The target is the bacterial small ribosomal subunit protein bS20.

Target sequence: MPNTKSAKKRARQAEKRRIRNRSIRSYTKTMVKKVIKGVDEGIPREELEARIRDAVKAIDKAVSKGVYHRNEGARRKSRLMAYVNKHYKPGEEAA

Starting binder, a nanobody numbered sequentially along its chain: EVQLQASGGGLVQAGGSLRLSCAASRSLSGFKYFGWYRQAPGKQRELVASITNSGSKYYPDSVKGRFAISRDNAENTVYLQMNSLKPEDTAVYYCNTGSRSNREFWGQGTQVTVSS

Computed backbone of the complex, before any changes:
Amino acid sequence: MPNTKSAKKRARQAEKRRIRNRSIRSYTKTMVKKVIKGVDEGIPREELEARIRDAVKAIDKAVSKGVYHRNEGARRKSRLMAYVNKHYKPGEEAA
Amino acid sequence: EVQLQASGGGLVQAGGSLRLSCAASRSLSGFKYFGWYRQAPGKQRELVASITNSGSKYYPDSVKGRFAISRDNAENTVYLQMNSLKPEDTAVYYCNTGSRSNREFWGQGTQVTVSS
Repeated sequence: MPNTKSAKKRARQAEKRRIRNRSIRSYTKTMVKKVIKGVDEGIPREELEARIRDAVKAIDKAVSKGVYHRNEGARRKSRLMAYVNKHYKPGEEAA
Repeated sequence: EVQLQASGGGLVQAGGSLRLSCAASRSLSGFKYFGWYRQAPGKQRELVASITNSGSKYYPDSVKGRFAISRDNAENTVYLQMNSLKPEDTAVYYCNTGSRSNREFWGQGTQVTVSS
């Protein structure tokens, strides 16, 4: 018979880790979505740069916490910057 | 096209408050965002507040908690409430907007001077 006390402890710890990792992923996705929304809304460059810094920081923290592998973190940052570079059209000064 | 007219600048004591107004020549709803920038002598122009058409607001850390942007669509006017002013807030303040066709329009500046 397996050790029921030890199995229950591992189940509780696994659930705690699952909840924490889900929270970190959700926050990271939210920060990335804020950048994408800002690009689509054409917000000022300084504001977009601040949102980018927050998103990169969130991705790096997710890597540091082991939620993303280092390679996945790098890929997510690269995709974010590719989206920004392709779609961000800051306004031209009118005559 | 839109004309923007910034006003409300002046001389104020450190710790004081001032409200800037940016009047637009047409409806605010035609634009993606409105922003307030400032430029002190010898420094680069910096964004100090913005508000999007959806109402989302942004402030850099240097003014967060002290400055508040708002808009009044009925009056076609955007405001910047500046509280707890410091001598380092001394600058010419400009409002601008970004159109849906990615054109920027800028108002004339209004001088804000904060004495110690």

Every structure and binding effect described here is a computational prediction, not a measurement.

## Design 1: positions 52, 103 and 104

What happens when the binder takes Thr52 to Lys in CDR2, with Arg103 to Val and Glu104 to His in CDR3?

Result: It is predicted to bind much worse than the starting template. Originally, Thr52 grazes target Glu41 and Ile43, Arg103 rests on target Ala94, and Glu104 pairs its backbone with target Glu92 and Ala94. The variant cannot be placed reliably, and no single mutation can be blamed.

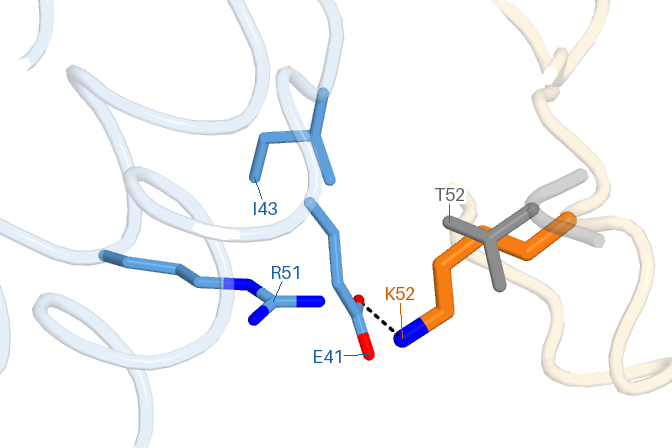
Thr52 to Lys near target Glu41, Ile43 and Arg51, with the old side chain gray, the new one orange and target residues blue. In every panel, a dashed line is a polar contact in that particular model; the text goes by what most predictions agree on, which may be fewer bonds.

## Design 2: position 104

How does Glu104 to Asp fare alone?

Result: It is computed to be unfavorable. Glu104 lies against target Gly91 and forms backbone hydrogen bonds, whereas Asp keeps no steady contact. The binder shifts, separating its Leu47, Asn102 and Arg103 from target Glu46, Glu92 and Ala94, respectively. The charge is unchanged, so side-chain shape may matter.

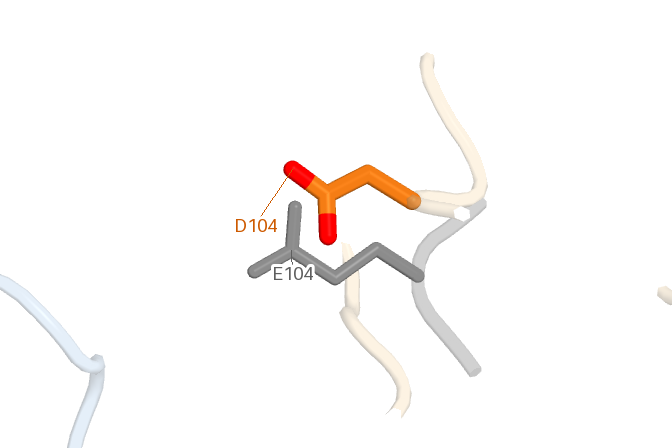
Glu104 to Asp, with the old binder laid onto the new pose and no target residue close enough to draw.

## Design 3: positions 32, 50 and 58

What about Lys32 to Arg in CDR1, with Ser50 to Arg and Tyr58 to Leu in CDR2?

Result: The trio comes out far behind in the prediction. In the template, Lys32 touches target Glu41, Ser50 meets target Pro44 and hydrogen-bonds to Glu47, and Tyr58 covers target Glu47 and Ala50. No dependable pose remains. Crowding at 50 or losing the ring at 58 could contribute.

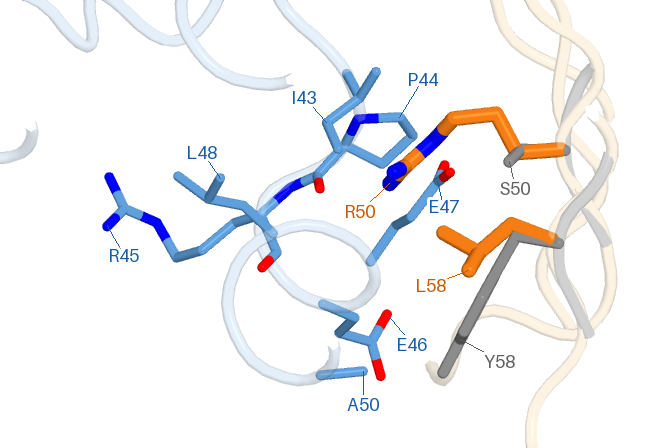
Tyr58 to Leu and Ser50 to Arg, overlaid on the earlier pose near target Pro44, Glu47 and Ala50.

## Design 4: positions 33, 54 and 103

How do Tyr33 to Leu in CDR1, Ser54 to Ala in CDR2 and Arg103 to Tyr perform together?

Result: The calculation strongly disfavors them. The design replaces a ring lying on target Gly42 and Pro44, a hydroxyl-bearing residue skimming target Glu41, and an arginine beside target Ala94. Its placement is uncertain, and the effects cannot be separated.

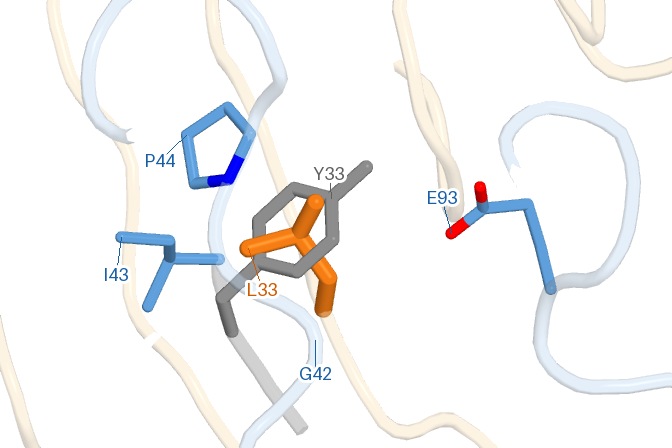
Tyr33 to Leu near target Gly42, Ile43 and Pro44.

## Design 5: position 105

What does Phe105 to His do in CDR3?

Result: It is predicted to be very harmful. Phe105 sits against target Ala94, while the His variant has no trustworthy pose. A smaller, more polar ring may be a poorer partner for alanine's methyl group.

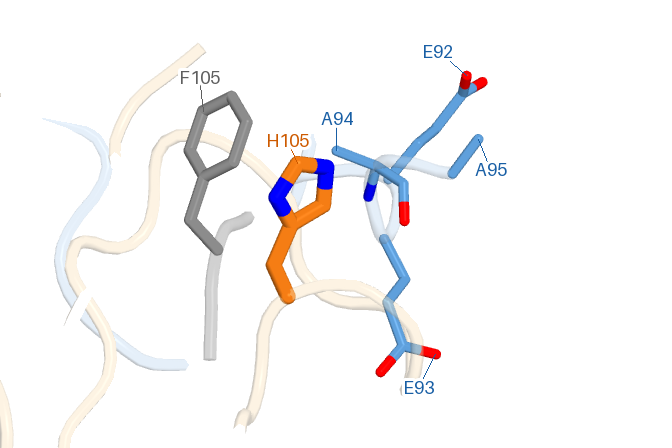
Phe105 to His, overlaid on the earlier pose near target Glu93, Ala94 and Ala95.

## Design 6: position 33

What follows from Tyr33 to Lys?

Result: The binder is predicted to bind far worse. Tyrosine's contacts with target Gly42 and Pro44 give way to an unresolved interface. Although this patch is acidic, a flexible positive chain apparently cannot replace a flat ring against proline.

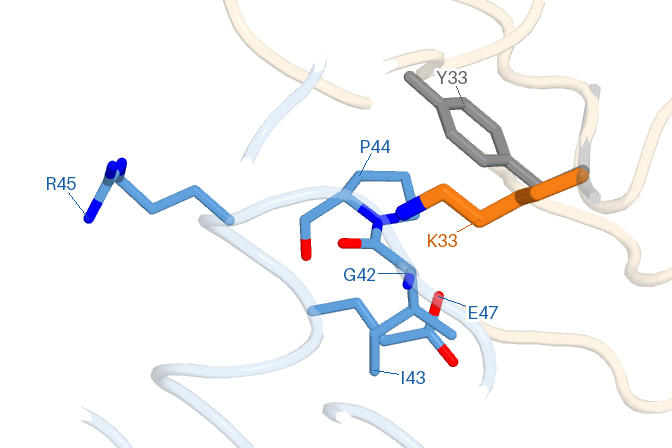
Tyr33 to Lys, overlaid on the earlier pose near target Gly42, Pro44 and Glu47.

## Design 7: position 33

And Tyr33 to Ile?

Result: This mutation is computed to be highly unfavorable. Isoleucine offers target Gly42 and Pro44 a nonpolar surface, yet no credible complex emerges. Hydrophobicity alone seems insufficient, pointing to tyrosine's shape or hydroxyl.

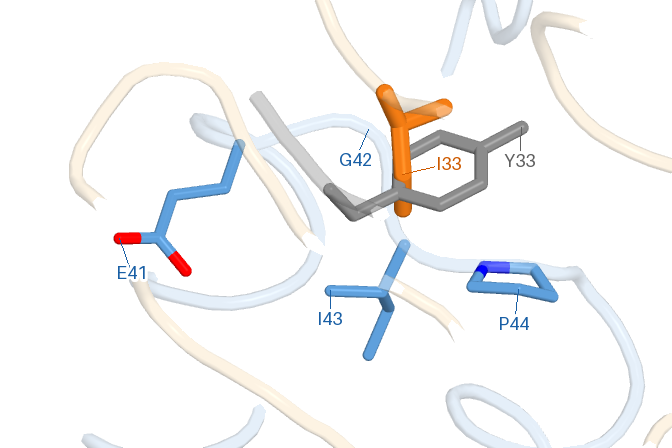
Tyr33 to Ile near target Gly42, Ile43 and Pro44.

## Design 8: position 52

What is the effect of Thr52 to Asn?

Result: It comes out behind in the prediction. Thr52 only brushes target Glu41 and Ile43, yet with Asn the pose becomes doubtful. Such light contacts explain little, though the larger amide may fit poorly.

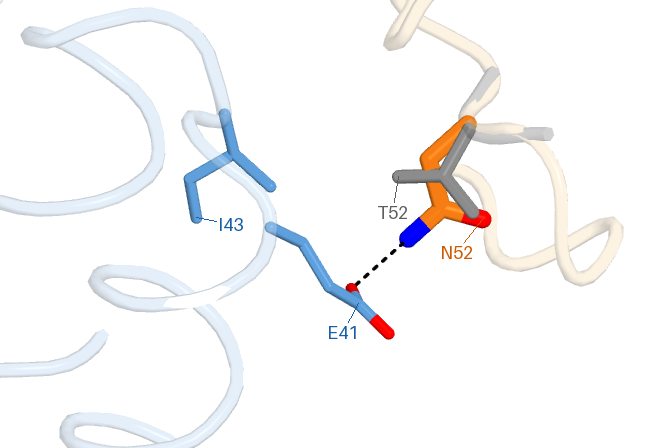
Thr52 to Asn near target Glu41 and Ile43.

## Design 9: positions 50, 58 and 102

How do Ser50 to Gly and Tyr58 to Trp fare with Asn102 to Tyr in CDR3?

Result: Together they are predicted to be very harmful. Glycine lacks the hydroxyl that reaches target Glu47, tryptophan enlarges the ring over target Ala50, and Tyr102 replaces a residue whose backbone bonds to target Glu92. With no reliable pose, the cause stays open.

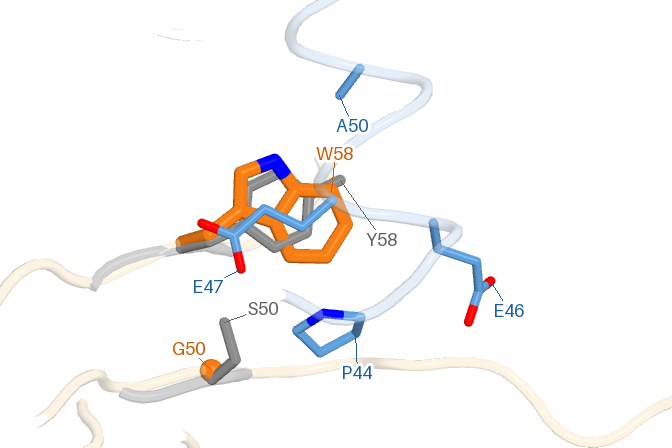
Tyr58 to Trp and Ser50 to Gly, overlaid on the earlier pose near target Pro44, Glu47 and Ala50.

## Design 10: positions 50, 52 and 103

What comes of Ser50 to Asp, Thr52 to Val and Arg103 to Glu?

Result: The set is strongly disfavored by the calculation, which cannot place the binder convincingly. Asp50 replaces a hydrogen-bond partner of target Glu47, and Glu103 adds negative charge near target Glu92 and Glu93. Repulsion is plausible, but neither mutation is tested apart from the other or from Val52.

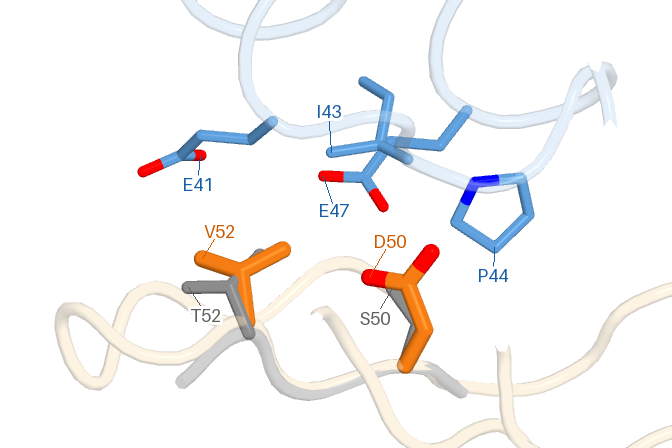
Ser50 to Asp and Thr52 to Val, overlaid on the earlier pose near target Glu41, Pro44 and Glu47.

## Design 11: position 52

How does Thr52 to Ala fare?

Result: It is predicted to bind better and becomes the template. Alanine still grazes target Glu41 but no longer reaches Ile43. It adds no contact of its own, so a smaller side chain may simply let its neighbors settle.

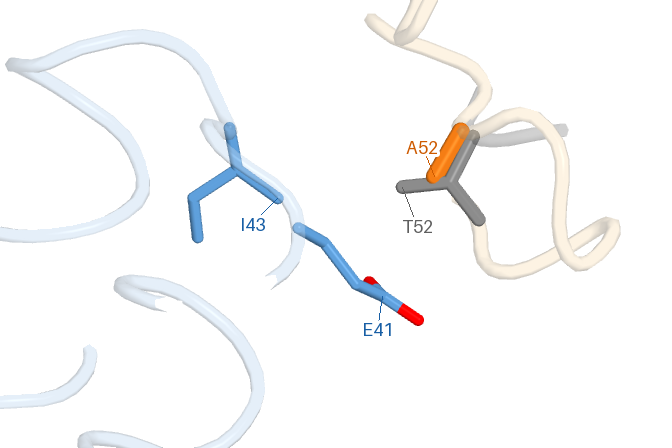
Thr52 to Ala near target Glu41 and Ile43.

## Design 12: positions 32, 104 and 105

What happens with Lys32 to Pro, Glu104 to Asp and Phe105 to Glu?

Result: The design falls far behind the Ala52 template in the prediction, with no dependable pose. Lys32 here contacts target Gly42, and proline could distort its loop. Asp104 was already disfavored alone, while Glu105 puts a charge where a ring met target Ala94. Any of them might contribute.

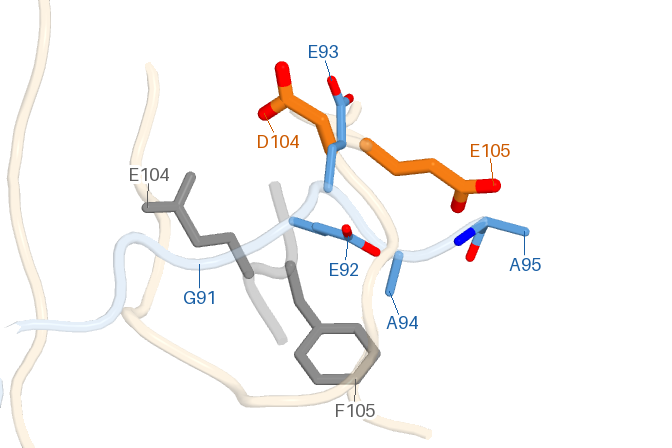
Glu104 to Asp and Phe105 to Glu, overlaid on the earlier pose near target Glu92, Glu93 and Ala94.

## Design 13: position 102

What does Asn102 to Gln do?

Result: It is computed to be very unfavorable. Asn102 bonds to target Glu92 backbone to backbone, and the Gln variant's position is uncertain. That contact does not explain the loss, although the shorter amide may help shape CDR3.

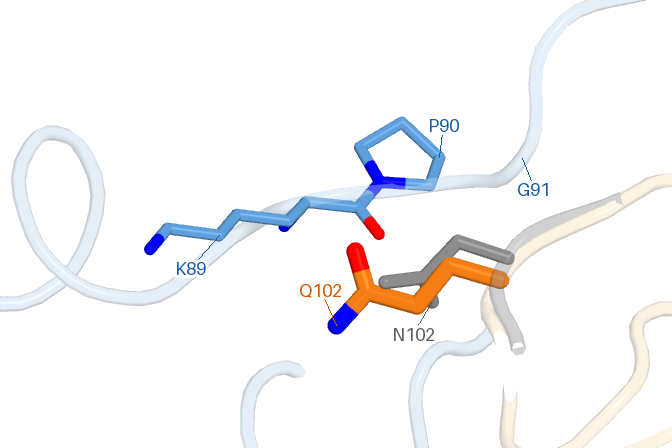
Asn102 to Gln near target Lys89, Pro90 and Gly91.

## Design 14: position 104

How about Glu104 to Tyr?

Result: Much worse binding is predicted. The template touches target Gly91 and pairs with the backbone of Glu92 and Ala94, but the variant has no convincing arrangement. A bulky ring may obstruct this close approach.

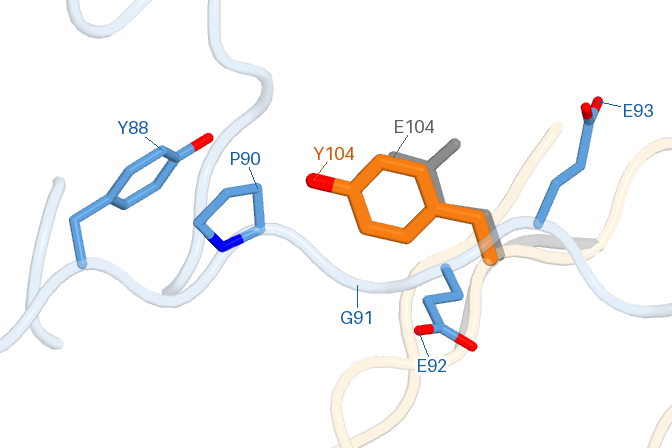
Glu104 to Tyr near target Gly91, Glu92 and Glu93.

## Design 15: position 98

What is the effect of Gly98 to Lys in CDR3?

Result: The mutation is predicted to be helpful and joins Ala52 in the template. Glycine makes no lasting contact, whereas lysine lies against target Gly42 and hydrogen-bonds to the backbone of target Gly42 and Lys89. Its long chain and amino group link both target loops, which probably explains the gain.

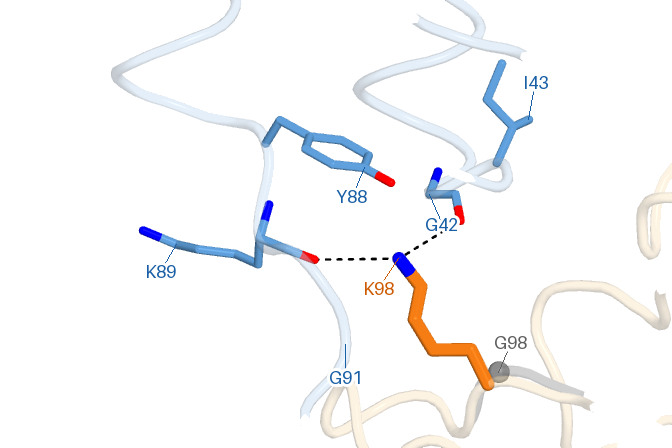
Gly98 to Lys near target Gly42, Tyr88 and Lys89.

## Design 16: positions 32, 54 and 58

How do Lys32 to Phe, Ser54 to Arg and Tyr58 to Leu perform?

Result: The calculation heavily disfavors them. In this template, Lys32 skims target Glu41 and Gly42, Ser54 hydrogen-bonds to Glu41, and Tyr58 covers target Glu47 and Ala50. The variant cannot be positioned reliably. Losing the hydroxyl at 54 or the ring at 58 may matter, but neither is isolated.

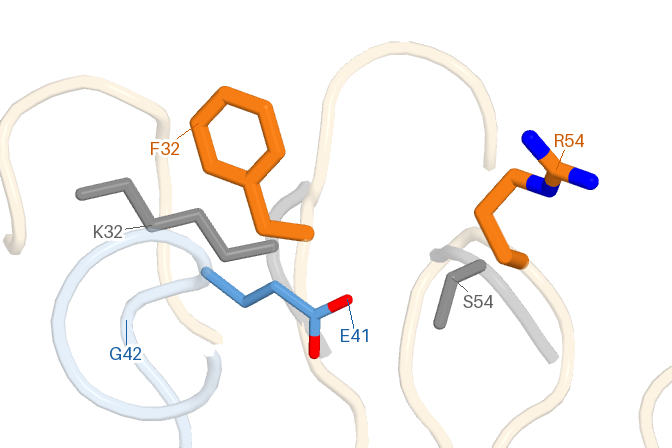
Ser54 to Arg and Lys32 to Phe, overlaid on the earlier pose near target Glu41 and Gly42.

## Design 17: position 104

What does Glu104 to Leu do alone?

Result: It is predicted to be very harmful. The binder shifts, and Leu104 merely brushes target Glu92, without the former backbone bonds. Binder Asn102 loses its bond to Glu92, Lys98 stops resting on target Gly42, and framework Trp106 leaves target Glu93. The damage seems to follow from the changed pose.

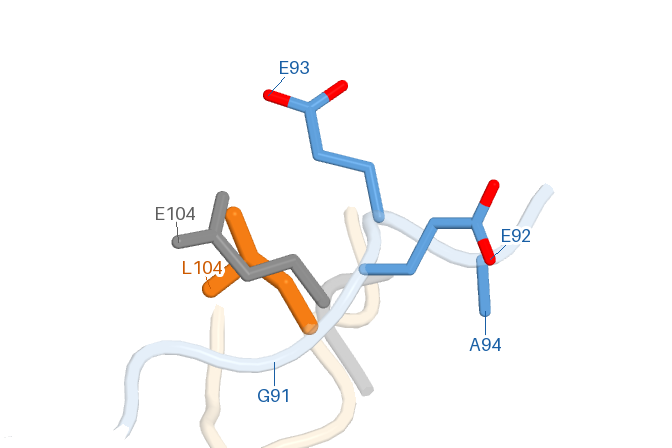
Glu104 to Leu near target Gly91, Glu92, Glu93 and Ala94.

## Design 18: positions 32, 58 and 104

What happens when Lys32 to Arg, Tyr58 to Trp and Glu104 to Leu are combined?

Result: The design comes out ahead in the prediction, and all three enter the template. Arg32 settles against target Gly42, and Trp58 covers target Glu47 and Ala50 as tyrosine did. Leu104 keeps the backbone bonds to target Glu92 and Ala94 while lying along Gly91, Glu92 and Glu93. Binder framework Tyr37 gains contact and a hydrogen bond with target Glu46, although Trp106 no longer rests on Glu93. Since Leu104 was disfavored alone, its companions may hold a pose that suits it. The credit belongs to the combination.

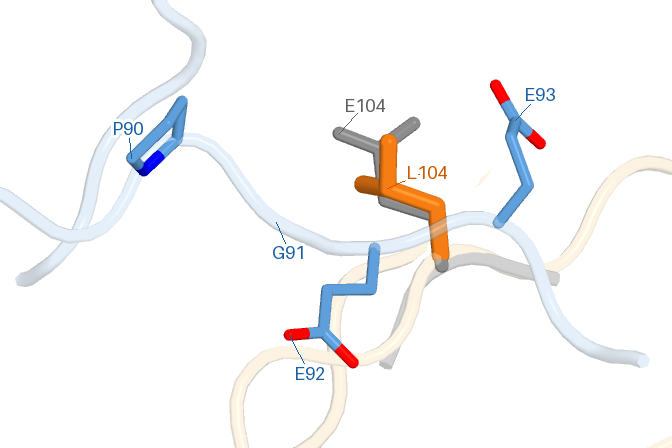
Glu104 to Leu near target Pro90, Gly91, Glu92 and Glu93.

## Design 19: position 33

What follows from Tyr33 to Asp?

Result: Binding is predicted to be far worse. Tyr33 here contacts target Ile43 and Pro44, while Asp keeps only Pro44. Binder Leu47 gains a backbone hydrogen bond with target Glu46, but Tyr37 loses Glu46 and Arg32 loses Gly42. As with Lys and Ile, removing the ring appears costly, and an acid may also be repelled by nearby target glutamates.

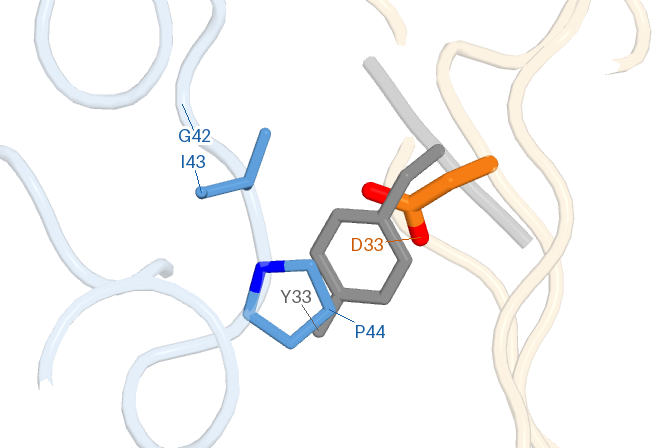
Tyr33 to Asp near target Gly42, Ile43 and Pro44.

## What the predictions favor

The best is design 18, carrying Lys32 to Arg, Thr52 to Ala, Tyr58 to Trp, Gly98 to Lys and Glu104 to Leu. It is predicted to bind far better than the starting nanobody, with a confidently modelled interface.

Final sequence: EVQLQASGGGLVQAGGSLRLSCAASRSLSGFRYFGWYRQAPGKQRELVASIANSGSKWYPDSVKGRFAISRDNAENTVYLQMNSLKPEDTAVYYCNTKSRSNRLFWGQGTQVTVSS

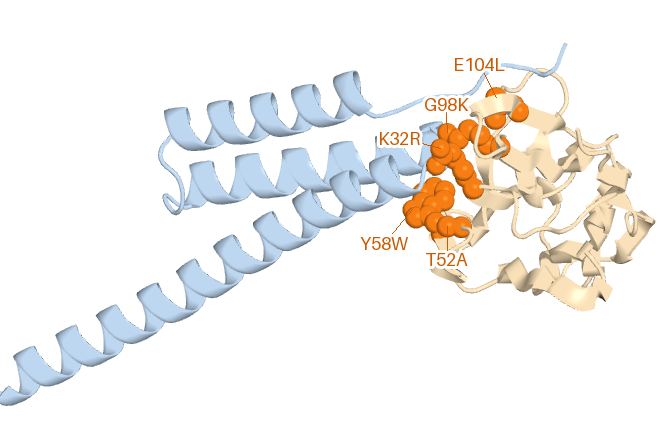
The final complex, with the target pale blue, the binder pale orange and the changed side chains as orange spheres.

Around target Glu41 to Ala50, the predictions favor broad side chains alongside small ones. Binder Tyr33 covers target Ile43 and Pro44, and an aromatic at binder position 58 covers target Glu47 and Ala50. The hydroxyls of binder Tyr37, Ser50 and Ser54 suit target Glu46, Glu47 and Glu41, respectively, while framework Leu47 lies across target Pro44, Glu46 and Glu47. Binder position 52 does best with small alanine, and Lys98 supplies a long hydrogen-bond donor between the target's loops.

At the target's tail, the predictions favor preserving CDR3's backbone pairing with Glu92 and Ala94. Binder Asn102 and Phe105 are best kept, with Arg103 beside target Ala94 and Trp106 hydrogen-bonding to target Glu93. Leu104 is favored only in the company of Arg32 and Trp58.

The calculations advise against Lys, Ile or Asp at binder position 33, Asn at 52, Gln at 102, Asp or Tyr at 104, and His at 105. Added negative charge also looks risky, as every design introducing an acidic side chain against this glutamate-rich site is predicted to bind worse.